User: My target is a DUF6504 domain-containing protein from Streptosporangiales: MSRLYGDPIEVWLREGRPARFVWRDRLYLVRAVQDHWVTAREWWRTTDADPGERRFWRVEAVTGRDIGIYELRFDTASGGWLLLRAWD

My starting design is this nanobody: EVQLVESGGGLVQAGGSLRLSCAASGFTISGDFMGWYRQAPGKQRVVVASILSEDDIDYANSVKGRFTISRDNAKNTVYLQMNSLKPEDTAVYYCARWHVNMEDTRRSWGQGTQVTVSS

This is the structural model for those sequences.
């Protein structure tokens, strides 16, 4: 079972991978990265401007005693992170 | 009762240094994730440094090499040593904390301390 969100989050990286994030003021510690993928943005642009991309991470993370799976998105154009989906 | 109290802010000329302190009471900071945030006028509060352990410290790119976060567990205090200060470092600085090993993992804030860097 999963729920969709769109909440801004703060993410700490280690070696280029999410290690911690804060969602709704709670700290989540990443235990494992389960998947990572990237989609290109603005593929229709004809200029030399950076087309931007969205980088997605599915992670297993812990907050207190709760363990869950979360999908995080980084948008290179805005520099922002979102919490997109949470399981359980 | 849990409290975080910042001190050490003030007015300083560019190129100067300040050391901020965040004294914790009502809990022990060892094992907690601690951070310093700052908020410039009209802007969002953003993290500048964070510490989980001596081997797990992060800095915002804008402060790397100039700011140092440290923790003194005996004094229950987190520090931010700020060197080579620039006018763009002007902000209210906030201490933040999360309990890592407890049921309540929500972030706690201090009241903030003003840092003003004049050119």
């Amino acid at each position: 079972m999963s729920r969709l969100y769109g909440d801004p989050i703060e993410v700490w990286l280690r070696e280029g991978r999410p290690a911690r994030f804060v969602w709704r003021d709670r700290l989540y510690l990443v235990r494992a990265v389960q998947d990572h993928w990237v989609t290109a943005r603005e593929w229709w642009r004809t200029t030399d401007a950076d087309p931007g991309e969205r980088r997605f991470w599915r992670v297993e993370a812990v907050t207190g005693r709760d363990i869950g799976i979360y999908e995080l998105r980084f948008d290179t154009a805005s520099g922002g992170w979102l919490l997109l989906r949470a399981w359980d | 009762e849990v409290q975080l109290v910042e001190s050490g802010g003030g007015l300083v000329q560019a190129g100067g240094s300040l050391r901020l302190s965040c004294a914790a009471s009502g809990f022990t900071i060892s094992g907690d994730f601690m951070g310093w945030y700052r908020q410039a006028p009209g802007k969002q509060r953003v993290v500048v440094a964070s510490i989980l352990s001596e081997d797990d410290i992060d800095y915002a790119n804008s402060v790397k090499g100039r700011f140092t976060i440290s923790r003194d567990n005996a004094k229950n205090t987190v520090y931010l040593q700020m060197n080579s200060l620039k006018p763009e470092d002007t902000a209210v600085y906030y201490c933040a904390r999360w309990h890592v090993n407890m049921e309540d993992t929500r972030r706690s804030w201090g009241q903030g301390t003003q840092v003003t860097v004049s050119s």

How does it sit on the target?

Reply: Every structure and change in binding here is computed, with no measurement to confirm it. Numbering runs sequentially along each chain rather than following an antibody scheme.

The binder's CDR3 loop lies along target residues 25 to 27, held by backbone hydrogen bonds. Binder Phe33 and Trp98 cover a largely nonpolar patch around target Trp12, Val22 and Leu27. Nearby, binder Asp56 and Asp58 pair with target arginines, while binder Tyr37 and Ser50 hydrogen-bond to target Glu10 and Trp12, respectively.

User: Binder Thr105, in CDR3, hydrogen-bonds to target Thr63 and pairs backbones with target Leu27. Is the Thr105Ser variant predicted to bind more strongly?

Reply: No, it is predicted to bind far more weakly, with no reliable pose. Serine keeps the hydroxyl but loses a methyl group, so threonine's shape probably matters.

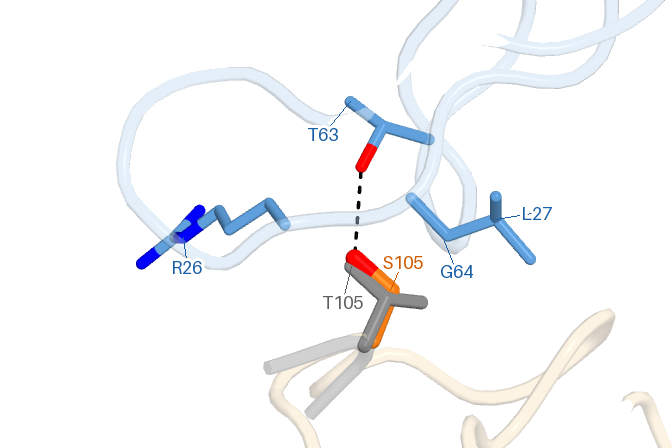
Thr105Ser, with the old side chain gray, the new one orange, and target Arg26, Leu27, Thr63 and Gly64 blue. In every panel, a dashed line is a polar contact in that particular model; a bond that most other predictions lack is treated as absent in the text.

User: Binder Arg107, in CDR3, forms salt bridges with target Glu10 and Asp25, plus a backbone hydrogen bond with the latter. What's the binding outcome of Arg107His?

Reply: A large predicted reduction, leaving the binder's placement uncertain. Histidine is shorter and mostly uncharged, so it probably cannot bridge the two acids.

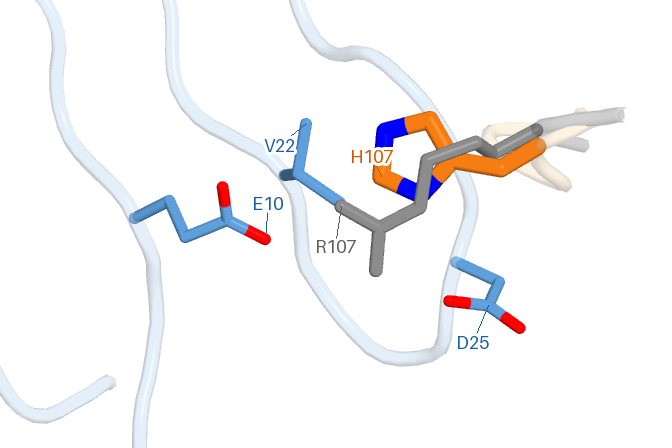
Arg107His overlaid on the earlier design's pose, with target Glu10, Val22 and Asp25.

User: Is Arg107Lys, facing those same acids, likely to be harmful to binding?

Reply: Yes, it is predicted to be very harmful, and no convincing complex emerges. Positive charge alone seems insufficient: arginine's broad guanidinium group may engage both acids in a way lysine's single amine cannot.

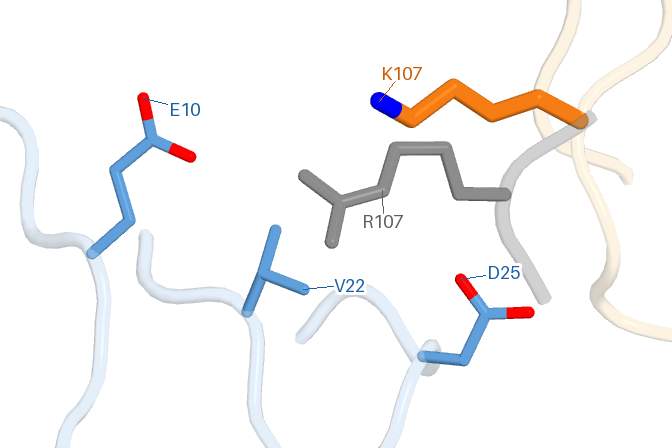
Arg107Lys beside target Glu10, Val22 and Asp25.

User: Back at the threonine bonded to target Leu27 and Thr63, if Thr105Ile were the only change, would binding remain the same?

Reply: No, it is expected to decrease sharply, with no dependable pose. Isoleucine branches like threonine but is larger, which may crowd this stretch of the interface.

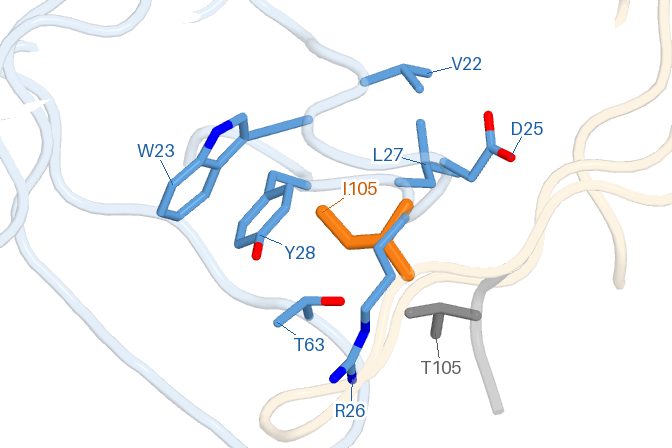
Thr105Ile overlaid on the earlier design's pose, with target residues including Arg26, Leu27 and Thr63.

User: Binder Arg106, in CDR3, rests against target Arg26. Would Arg106Gln be considered an affinity-maturing change?

Reply: No, it erodes predicted affinity severely, and the binding arrangement becomes unclear. Arginines can stack their flat ends despite their like charges, and glutamine may be a poor substitute in that contact.

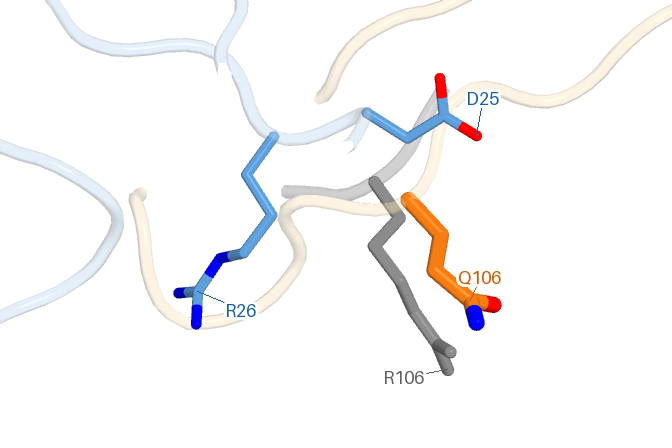
Arg106Gln overlaid on the earlier design's pose, with target Asp25 and Arg26.

User: What's your verdict on Thr105Gln, again replacing the partner of target Leu27 and Thr63: a help, a hindrance, or neither?

Reply: A major hindrance in the prediction, which offers no trustworthy pose. Glutamine can hydrogen-bond, but its long, flexible side chain may fit poorly so close to the target's backbone.

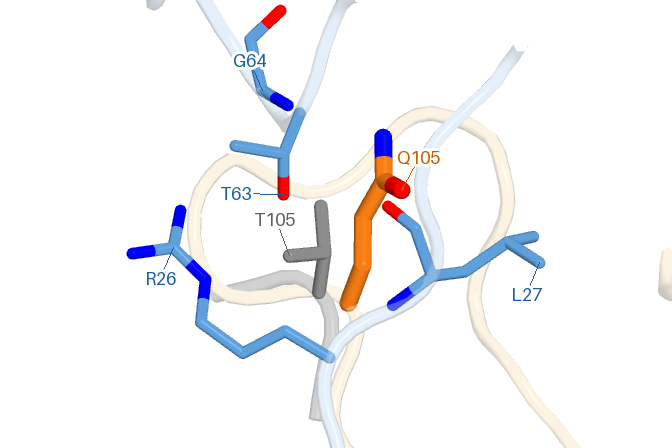
Thr105Gln beside target Arg26, Leu27, Thr63 and Gly64.

User: Arg106Gly changes the residue lying against target Arg26. Is this variant predicted to bind more strongly?

Reply: No, modelled binding is much weaker, and the binder finds no clear position. Glycine removes the side-chain contact and may also loosen CDR3.

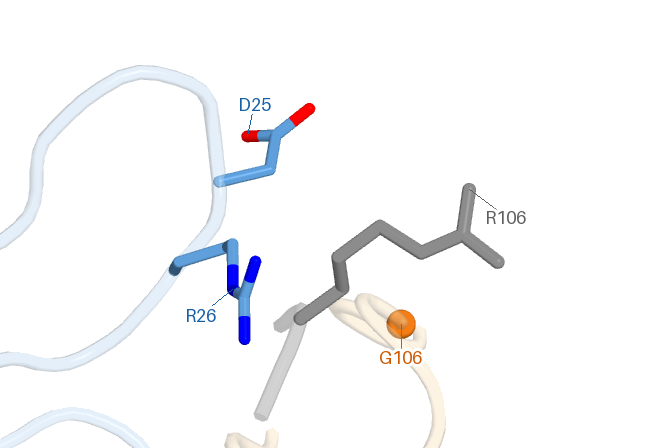
Arg106Gly beside target Asp25 and Arg26.

User: Binder Trp98, in CDR3, presses against target Val22 and Leu27 and hydrogen-bonds to the backbone of target Asp25. What's the binding outcome of Trp98Tyr?

Reply: No meaningful shift is predicted, so tryptophan stays. Tyrosine keeps both nonpolar contacts, although the bond to Asp25 disappears, as does the backbone bond between binder Thr105 and target Leu27. Aromatic coverage seems to be this position's main job.

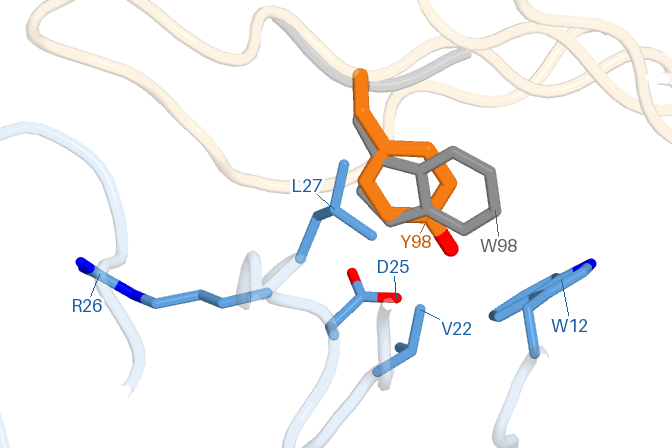
Trp98Tyr among target Trp12, Val22, Asp25, Arg26 and Leu27.

User: Is Thr105Asp, at the position bonded to target Leu27 and Thr63, likely to be harmful?

Reply: Yes, the predicted harm is large, and the pose is unresolved. A carboxylate may be costly to pull out of water here. The starting design remains the incumbent, the best so far.

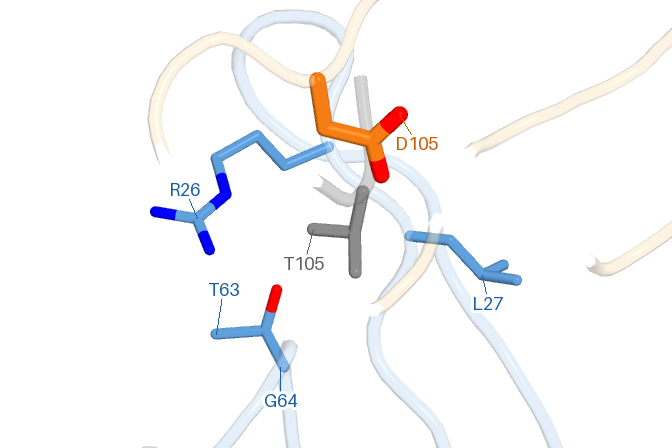
Thr105Asp beside target Arg26, Leu27, Thr63 and Gly64.

User: Binder Met102, in CDR3, only grazes target Gly64. If Met102Ser were the only difference from the incumbent, would binding remain the same?

Reply: No, it is predicted to increase, and this variant becomes the incumbent. Serine also just brushes Gly64, so the contacts don't explain the gain. A small polar residue may suit a position with so little to bury against.

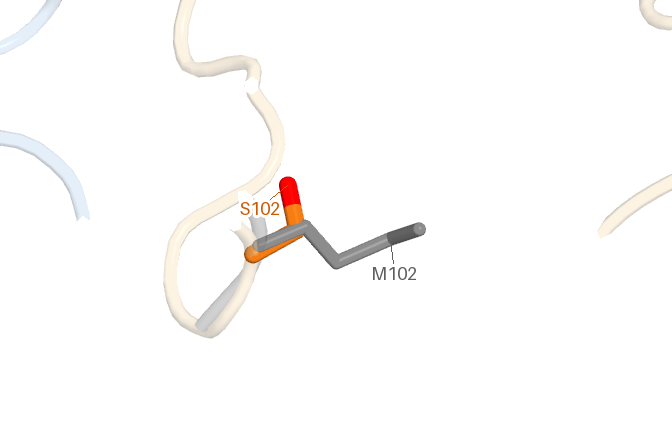
Met102Ser, with no target residue close enough to be drawn.

User: Binder Asp104, also in CDR3, has no lasting contact with the target. Would Asp104Tyr count as affinity-maturing?

Reply: No, computed affinity erodes badly, and no credible pose remains. No lost contact accounts for this, though a bulky ring might disturb the loop, or the negative charge might suit the nearby target Arg26.

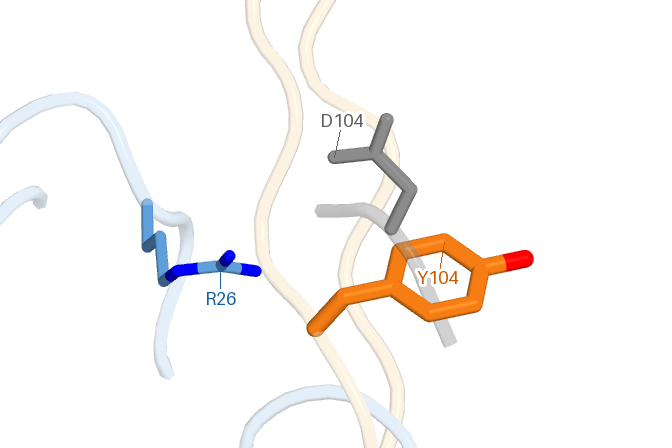
Asp104Tyr overlaid on the earlier design's pose, with target Arg26.

User: Binder Phe33, in CDR1, nestles against target Trp12, Arg20 and Leu27. Is Phe33Glu a help, a hindrance, or neither?

Reply: A large predicted hindrance, with no well-defined complex. Glutamate could in principle pair with Arg20, but it probably cannot replace the ring's packing against Trp12 and Leu27.

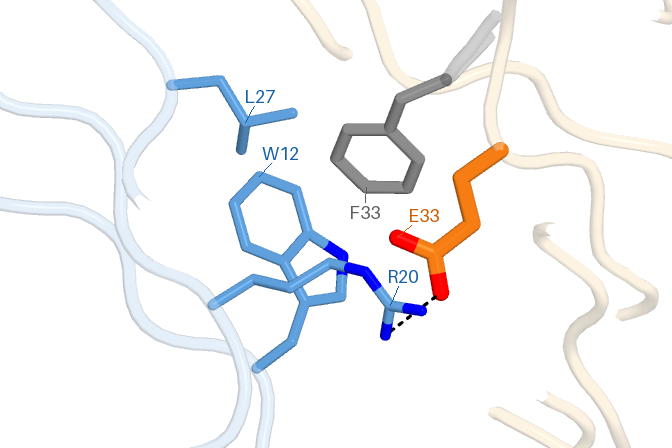
Phe33Glu beside target Trp12, Arg20 and Leu27.

User: Binder Leu52, in CDR2, makes only glancing contact with target Arg20. Is the Leu52Ile variant predicted to bind more strongly?

Reply: No, it is predicted to bind more weakly. Isoleucine does pack against Arg20, so the contacts alone don't explain the loss. Branching nearer the backbone may sit less comfortably in CDR2.

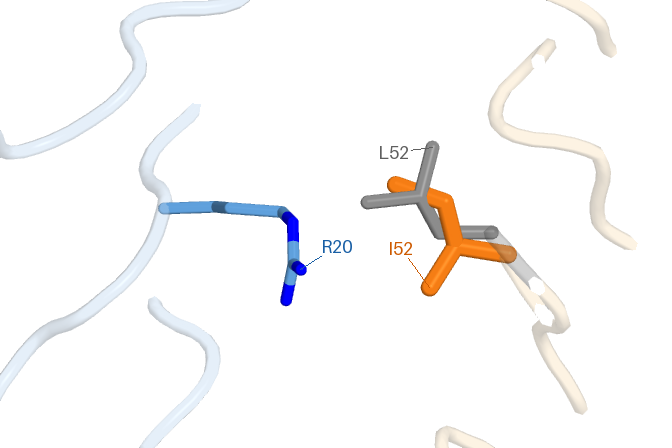
Leu52Ile beside target Arg20.

User: Binder Thr105 still bonds to target Leu27 and Thr63. What's the binding outcome of Thr105Tyr?

Reply: A steep reduction in predicted binding. Tyrosine keeps the backbone bond and touches target Leu27, Leu29, Thr63 and Gly64, but loses the hydrogen bond to Thr63. Accommodating the ring probably costs more than the extra contact returns.

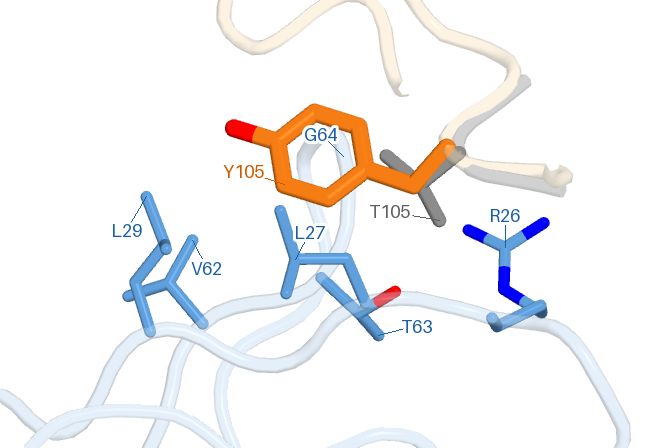
Thr105Tyr among target Arg26, Leu27, Leu29, Val62, Thr63 and Gly64.

User: Is Leu52Tyr, replacing the leucine that skims target Arg20, likely to be harmful?

Reply: No, it is predicted to be neutral, and the incumbent keeps leucine. Tyrosine lies against Arg20, but as with isoleucine, closer contact brings no evident benefit.

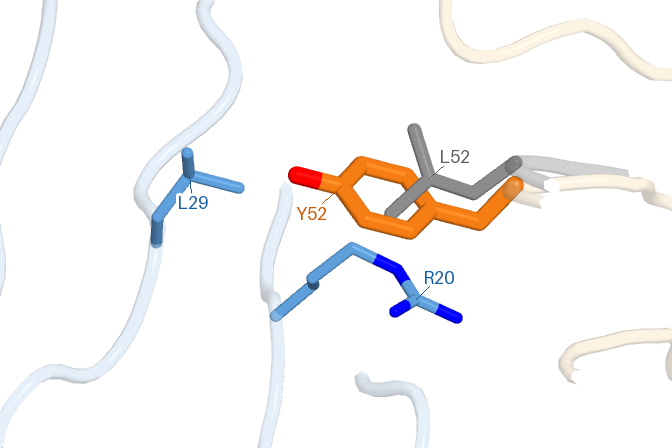
Leu52Tyr beside target Arg20 and Leu29.

User: Binder His99, in CDR3, makes no consistent target contact. With His99Pro as the only difference from the incumbent, would binding remain the same?

Reply: No, it is expected to increase, so His99Pro joins Met102Ser in the incumbent. Proline makes no consistent contact either, but binder Asp104 gains a salt bridge with target Arg26. Proline's restricted backbone may shape the loop to bring that pair together.

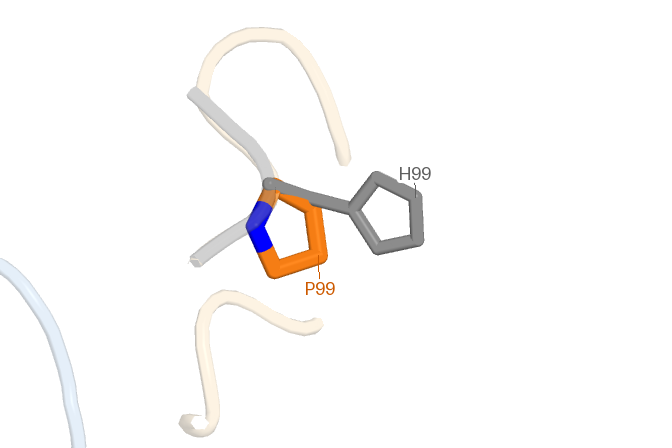
His99Pro, with no target residue near enough to be drawn.

User: Would Thr105Pro, replacing the threonine bonded to target Leu27 and Thr63, be considered affinity-maturing?

Reply: Yes, it matures predicted affinity and is carried forward. Proline keeps the backbone bond with Leu27, gives up the hydrogen bond to Thr63, and settles against target Arg26 and Gly64. This suggests that compact shape and backbone restraint matter more here than a hydroxyl. Unlike the other edits at this position, it comes on top of His99Pro, which may influence its fit.

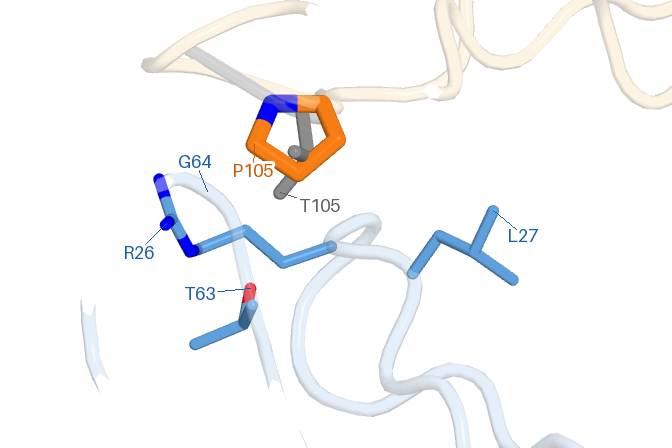
Thr105Pro beside target Arg26, Leu27, Thr63 and Gly64.

User: In the incumbent, binder Asp58 in CDR2 touches target Trp12 and forms salt bridges with target Arg14 and Arg20. What's your verdict on Asp58Asn: a help, a hindrance, or neither?

Reply: A strong hindrance to predicted binding. Asparagine still touches Trp12 and hydrogen-bonds to Arg20, but both salt bridges are gone. Since the two side chains are nearly the same size, charge is the likely cause.

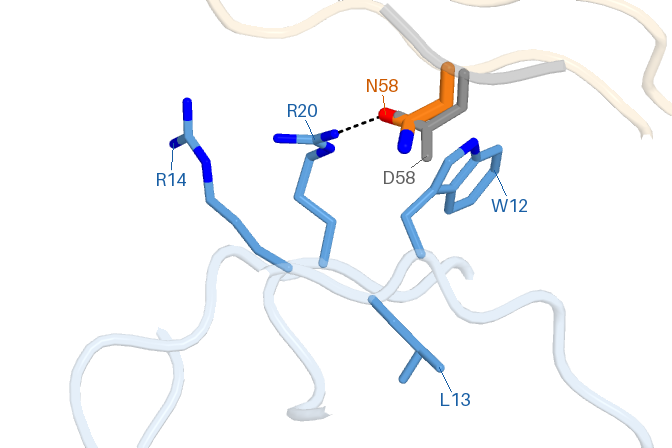
Asp58Asn beside target Trp12, Leu13, Arg14 and Arg20.

User: Which design comes out best overall?

Reply: The one carrying His99Pro, Met102Ser and Thr105Pro, which has a confidently modelled interface and is predicted to bind far better than the start: EVQLVESGGGLVQAGGSLRLSCAASGFTISGDFMGWYRQAPGKQRVVVASILSEDDIDYANSVKGRFTISRDNAKNTVYLQMNSLKPEDTAVYYCARWPVNSEDPRRSWGQGTQVTVSS

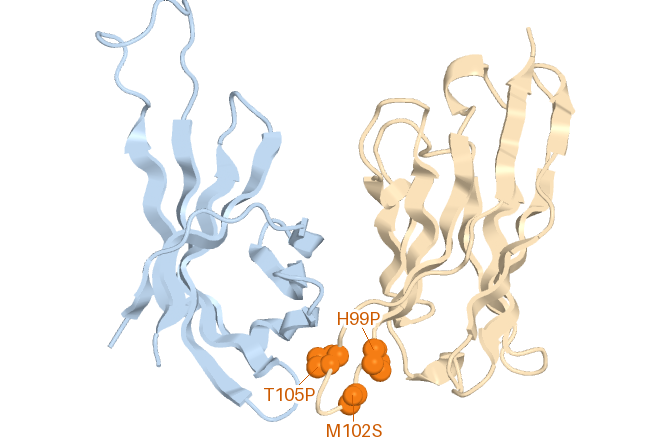
The whole final complex, with the target pale blue, the binder pale orange, and side chains that differ from the start as orange spheres.

User: What does this target want from a binder?

Reply: The predictions favor an aromatic center flanked by matched charges. Binder Phe33 and either tryptophan or tyrosine at 98 cover the patch formed by target Trp12, Val22 and Leu27. Binder Asp56 and Asp58 meet target Arg14 and Arg20, while binder Arg107 spans target Glu10 and Asp25. In the final model, binder Glu103 and Asp104 also pair with target Arg65 and Arg26, respectively, and binder Tyr37 and Ser50 keep their hydrogen bonds.

Within CDR3, they favor proline at 99 and 105, plausibly to hold the loop against the target's backbone, and serine over methionine at 102. Binder Arg106 fares much better than glutamine or glycine, despite the like charge of target Arg26 nearby.

They disfavor neutralizing binder position 58, putting an acid at 33, using lysine or histidine at 107, and placing tyrosine at 104 or isoleucine at 52. At 105, they count against serine, aspartate and larger side chains, even one that touches more of the target.